# Mutating a nanobody against a DUF5615 protein

A tryptophan on a β-strand was the most distinctive residue of the site, which also took in an alanine-rich helix and several aspartates. The target was a DUF5615 domain-containing protein from the Terrabacteria group, and the binder was a nanobody (VHH).

Target sequence: MRFLIDNNLSPAVAAGLRNQGHDAEHLRDYGLAAAPDEIVLDRARQEQRVLISADTDFGTLLASSGASEPSVLLVRRISGRRAAQIVAILVANLAAVADDLASGAIVVVGEDWLRVRPLPILRGK

Starting nanobody: QVQLVESGGGSVQAGGSLRLSCAASGSILSVKLMGWYRQAPGKQRELVAAISDGGTTIYADFVKGRFTISRDNAKNTVYLQMNSLKPEDTAVYYCKALIRTHPDDMLYRNYWGQGTQVTVSS

Structure prediction before any mutation:
Amino acid sequence: MRFLIDNNLSPAVAAGLRNQGHDAEHLRDYGLAAAPDEIVLDRARQEQRVLISADTDFGTLLASSGASEPSVLLVRRISGRRAAQIVAILVANLAAVADDLASGAIVVVGEDWLRVRPLPILRGK
Amino acid sequence: QVQLVESGGGSVQAGGSLRLSCAASGSILSVKLMGWYRQAPGKQRELVAAISDGGTTIYADFVKGRFTISRDNAKNTVYLQMNSLKPEDTAVYYCKALIRTHPDDMLYRNYWGQGTQVTVSS
């Protein structure tokens, strides 16, 4: 799959995903290390990449905008984890959510759980 | 509670075939992914094959077309047809499923079966 890795995750996460056969780039490589979240999301959409981040604000932003893309994969509880551990979590869960991410989704990954919300996120009215 | 029950394990000679089944039961709203892992003595548990609710399949490289995963979504059951078995396929085979159990929660959790022994003799 094609990924864009947010700055709150190490460039080593992108390298680890490439070693698993994915097309992964880090946001630093685009010169967007200080960019606002909307710019980061728009770049992921333009590049047709799933954004991987530890920042739950991306999920909130997609929900409020009503957008159908990009797909976002949010990794919870990364404090104290090394890049190799984060890669292992991602690789273990990608088989379950590859179709959702291709169709447009917000996926949140925990230690032994997933949450999957199809895009667009509709208000409960 | 959710339970995964494997069946179909056993002993066969090299070149033989086995068909594993795993049925998920209990309070199940949906099953996102079903798959098979195996663990040989002294080795780490490794993925064999998995199939999503949309029918997307993933196979480990060592399978090399010898195994076929399939699933019956109506029965929440996954199958592994294992052909051309080799002694190195000897392991405990575990069913795994990613399951949503609550209507107000888009949350899926991993569940594991107890395992079934597959033994392939030369």

Every structure and binding outcome here was computed, and none was measured. Each candidate was made from the baseline, the best design so far, and compared with it. Numbering is sequential along each chain, with no antibody scheme.

## 1. S52Y/G54Y/T56N

S52Y/G54Y/T56N, all in CDR2, ranked lower than the starting design and was dropped. Binder Ser52 and Thr56 had both hydrogen-bonded to target Asp99. Tyr52 instead lay against target Ala95 and Ala96, Tyr54 touched Asp99 and bonded to the Ala95 backbone, and Asn56 had no stable partner. The added contacts apparently did not repay the lost bonds to the carboxylate.

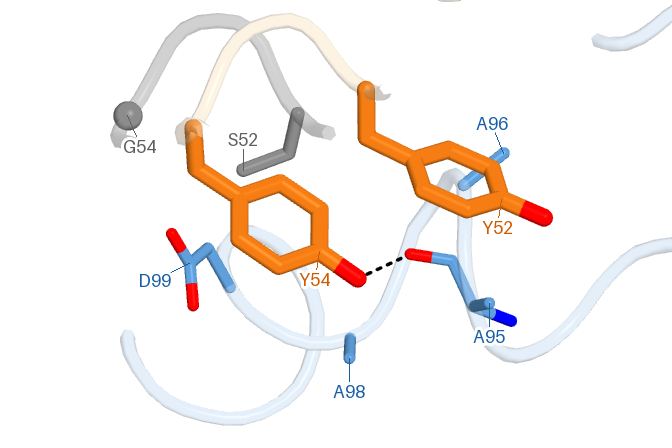
S52Y and G54Y, with old side chains in gray, new ones in orange, and target Ala95, Ala96, Ala98 and Asp99 in blue. Dashes in these pictures mark polar contacts in a single prediction; the text goes by what most predictions agree on, which may be fewer bonds.

## 2. S52T/T56V/L98S

S52T/T56V/L98S was predicted to impair binding, so the baseline stood. Both hydrogen bonds to target Asp99 disappeared again, although Thr52 still had a hydroxyl. In CDR3, the small, polar Ser98 hardly reached target Leu114, against which leucine had packed. Either loss could have mattered.

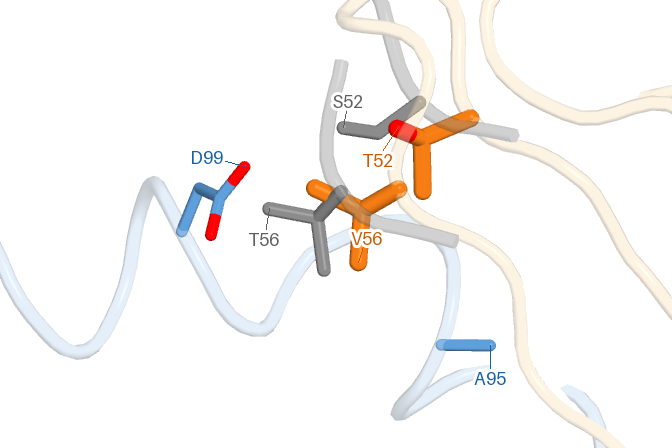
S52T and T56V beside target Ala95 and Asp99.

## 3. L98V/D105F

The CDR3 pair L98V/D105F scored about level with the baseline and was not kept. Val98 still met target Leu114, suggesting that a smaller aliphatic residue could serve. Asp105 had only grazed target Arg115, and Phe105 found no lasting contact. Binder Met106 stopped packing against target Val116.

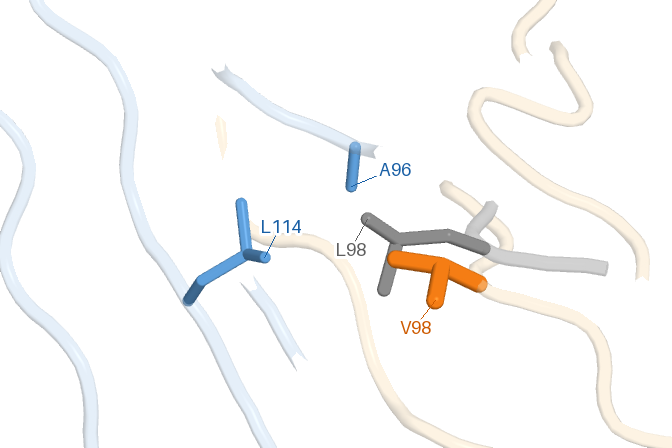
L98V with target Ala96 and Leu114.

## 4. L33K/I58P

With L33K/I58P the modelled interaction got weaker, and both mutations were discarded. Position 33 in CDR1 still touched target Ala96, and position 58 in CDR2 still touched Ala95, so the contacts did not explain the drop. A charge beside nonpolar alanines, or proline's backbone constraint, may have been costly.

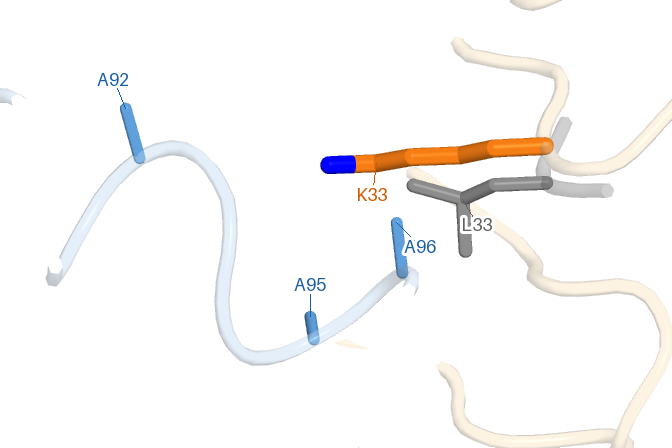
L33K near target Ala92, Ala95 and Ala96.

## 5. K32T/L107Q

K32T/L107Q scored far below the baseline and was rejected. In CDR1, Lys32 had formed a salt bridge with target Asp100, while Leu107 in CDR3 had rested against target Trp113. The mutant could not be placed reliably, plausibly because it gave up a charge pair and a hydrophobic contact together.

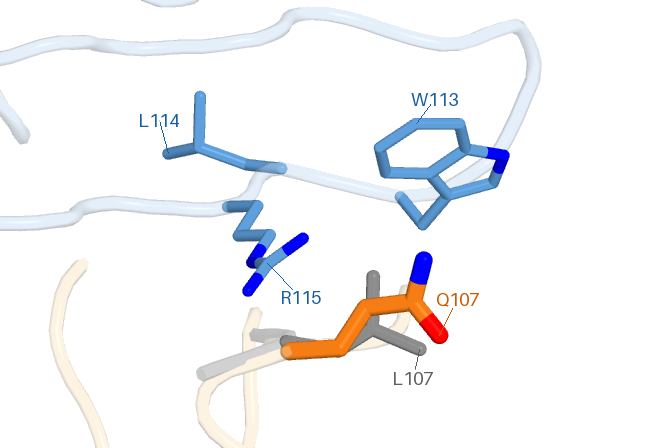
L107Q with target Trp113, Leu114 and Arg115.

## 6. I58T

I58T was predicted to improve binding and became the baseline. Isoleucine had packed against target Ala95, whereas the smaller, more polar threonine only brushed it. Reduced contact did not itself explain the gain, but it may have let the nanobody settle differently. In the new baseline, binder Ser52 and Thr56 no longer bonded to target Asp99, and binder Asp105 paired with target Arg115.

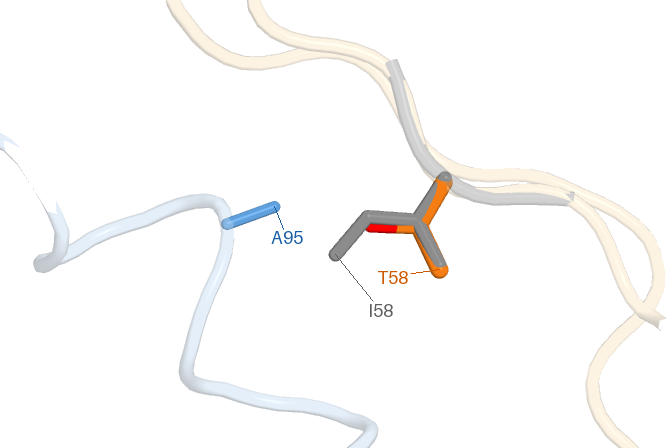
I58T beside target Ala95, with the old binder laid onto the new pose.

## 7. K32Y/Y108E

K32Y/Y108E ranked far lower and was set aside. Lys32 had contacted target Ala96 and Asp100, and Tyr108 in CDR3 had held target Leu114 through packing and a backbone hydrogen bond. No dependable arrangement emerged for the mutant. Removing a positive charge and adding a negative one probably suited this aspartate-bearing site poorly.

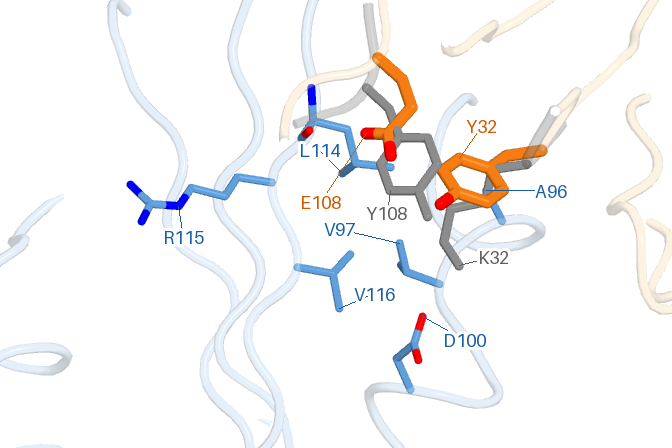
Y108E and K32Y with target Ala96, Asp100, Leu114 and Val116.

## 8. S52L/L107I/R109F

The modelled interaction weakened with S52L/L107I/R109F, leaving the baseline unchanged. Each new residue gained contact: Leu52 with target Ala96, Ile107 with Arg115 as well as Trp113, and Phe109 with Trp113, which arginine had only skimmed. However, binder Lys32 and Thr56 lost their packing against target Ala96 and Ala95, respectively, which may have outweighed those gains.

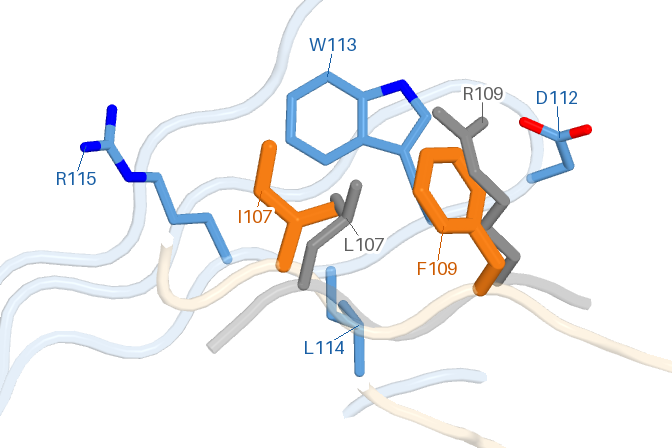
L107I and R109F along target Asp112, Trp113, Leu114 and Arg115.

## 9. T58I/Y108M

T58I/Y108M scored below the baseline and was not carried forward. The restored Ile58 pressed against target Val91 and Ala95, where threonine had made little contact. Met108 kept the backbone bond to target Leu114 but shifted its packing to Val116. Undoing I58T probably contributed, leaving the methionine's own effect uncertain.

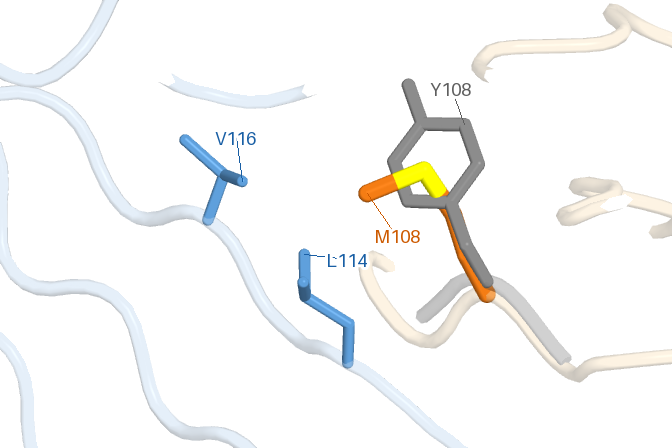
Y108M with target Leu114 and Val116.

## 10. K32E/L33F/N110F

K32E/L33F/N110F was predicted to impair binding severely and was dropped. Lys32 had paired with target Asp100, Leu33 had covered Ala95 and Ala96, and Asn110 in CDR3 had made a backbone bond to Asp112. The new complex was too uncertain to assign contacts. Repulsion between binder Glu32 and target Asp100 was a plausible cause, as was crowding by the phenylalanines.

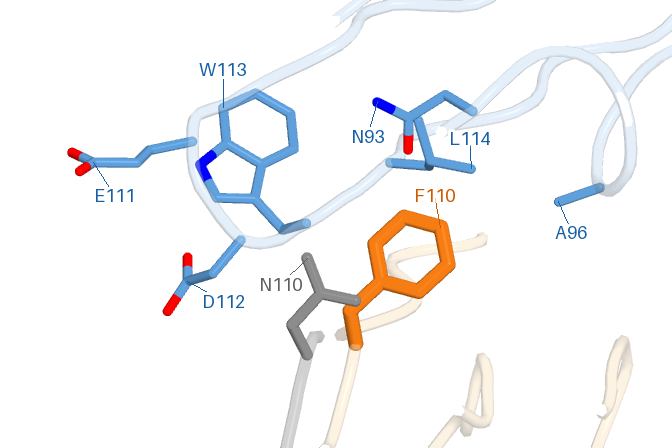
N110F near target Asn93, Ala96, Asp112 and Trp113.

## 11. L98Y/Y108K/N110R

L98Y/Y108K/N110R ranked far below the baseline, which was retained. Binder Leu98 and Tyr108 had both packed against target Leu114, with Asn110 against Asp112. The mutant had no trustworthy docked position. A bulkier ring and two long, charged side chains may have disrupted the fit around the target leucine.

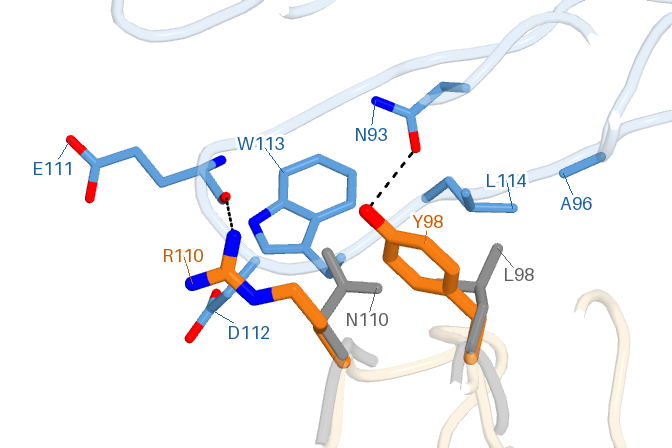
L98Y and N110R with target Ala96, Asp112, Trp113 and Leu114.

## 12. T56I/D105E

With T56I/D105E the modelled interaction got stronger, and both mutations joined the baseline. Ile56 lay against target Ala95 as threonine had, perhaps offering a better nonpolar match to its methyl group. Glu105 had no steady partner, whereas Asp105 had formed a salt bridge with target Arg115. The contacts gave no clear reason for the gain, and neither mutation was tested alone.

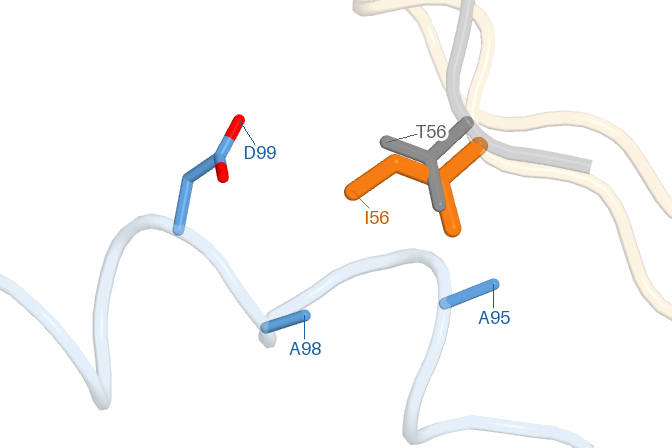
T56I beside target Ala95, Ala98 and Asp99.

## 13. L33I/S52A

L33I/S52A scored far below the baseline and was discarded. Ile33 kept leucine's contact with target Ala96 and added Ala95, while Ala52, like serine, scarcely met the helix. Binder Asn110 lost its packing against target Asp112. These modest changes did not account for so large a drop.

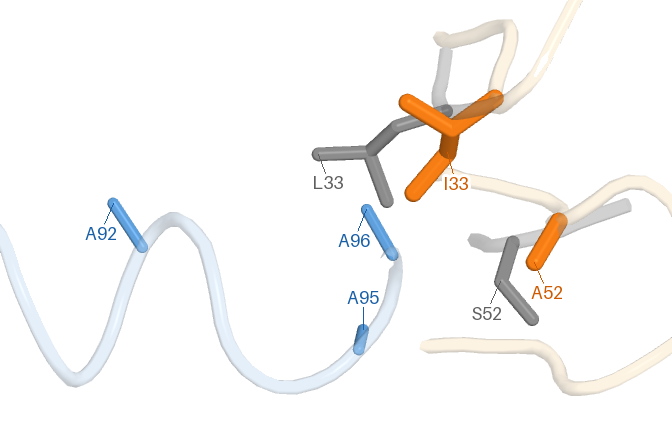
L33I and S52A with target Ala92, Ala95 and Ala96.

## 14. L33E/M106Y/Y108W

L33E/M106Y/Y108W ranked lower and was not adopted. Glu33 added a hydrogen bond to the target Ala96 backbone, and Tyr106 extended methionine's contact with target Val116 to Arg117 and Pro118. The backbone bonds at binder positions 106 and 108 survived. However, Trp108 moved its packing from target Leu114 to Val116, and binder Lys32 came off target Ala96, losses that possibly cost more than the new contacts returned.

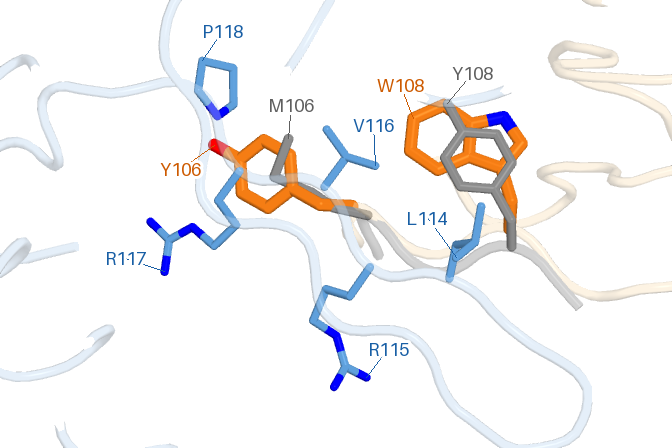
M106Y and Y108W along target Leu114, Val116, Arg117 and Pro118.

## 15. D104G/M106Q/R109Y

D104G/M106Q/R109Y, all in CDR3, was predicted to improve binding and was kept. Tyr109 packed against target Trp113, which arginine had hardly touched. Gln106 preserved methionine's backbone bond and packing with target Val116, and position 104 had no stable contact before or after. Aromatic packing may have helped, but Phe109 had made that contact in a lower-ranked candidate, so tyrosine could not take sole credit.

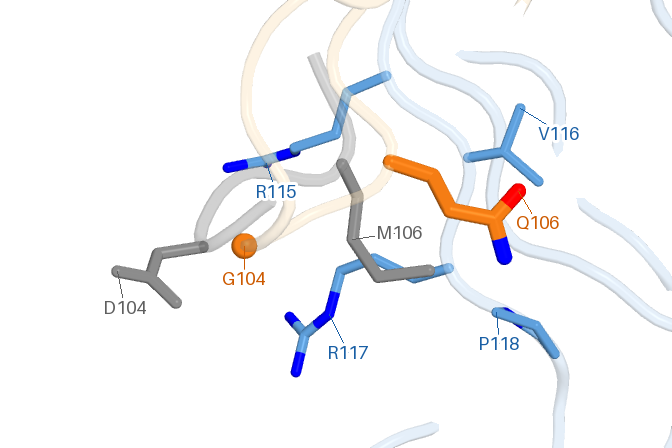
M106Q and D104G near target Arg115, Val116, Arg117 and Pro118.

## The resulting design and what the target wants

Candidate 15 was the best overall, carrying T56I/I58T/D104G/D105E/M106Q/R109Y. It ranked far higher than the start, and its confidently predicted interface included a salt bridge from binder Glu105 to target Arg115.

Final nanobody: QVQLVESGGGSVQAGGSLRLSCAASGSILSVKLMGWYRQAPGKQRELVAAISDGGITTYADFVKGRFTISRDNAKNTVYLQMNSLKPEDTAVYYCKALIRTHPGEQLYYNYWGQGTQVTVSS

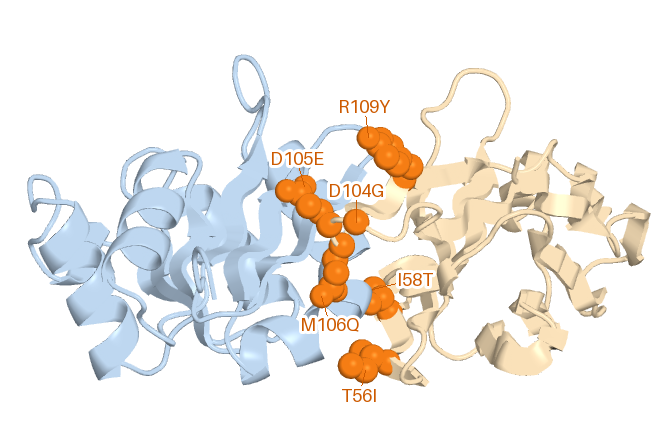
The whole final complex, with the target in pale blue, the binder in pale orange and side chains that differ from the start as orange spheres.

Along the target strand, the predictions favored a CDR3 whose positions 106, 108 and 110 made backbone hydrogen bonds to target Val116, Leu114 and Asp112. Hydrophobic side chains accompanied that pairing: binder Leu107 and Tyr109 on target Trp113, and an aliphatic residue at binder position 98 on target Leu114. Position 106 accommodated methionine or glutamine.

On the helix, they favored binder Lys32 opposite target Asp100, binder Leu33 and Ile56 over the alanines, and threonine over isoleucine at binder position 58, the only preference isolated by a single mutation.

The predictions argued against replacing binder Lys32, Leu33, Ser52 or Tyr108, since every candidate that did so ranked lower, though always with other mutations present. They also discouraged new charges against the nonpolar patches, and bulk that gained contacts at the expense of existing ones.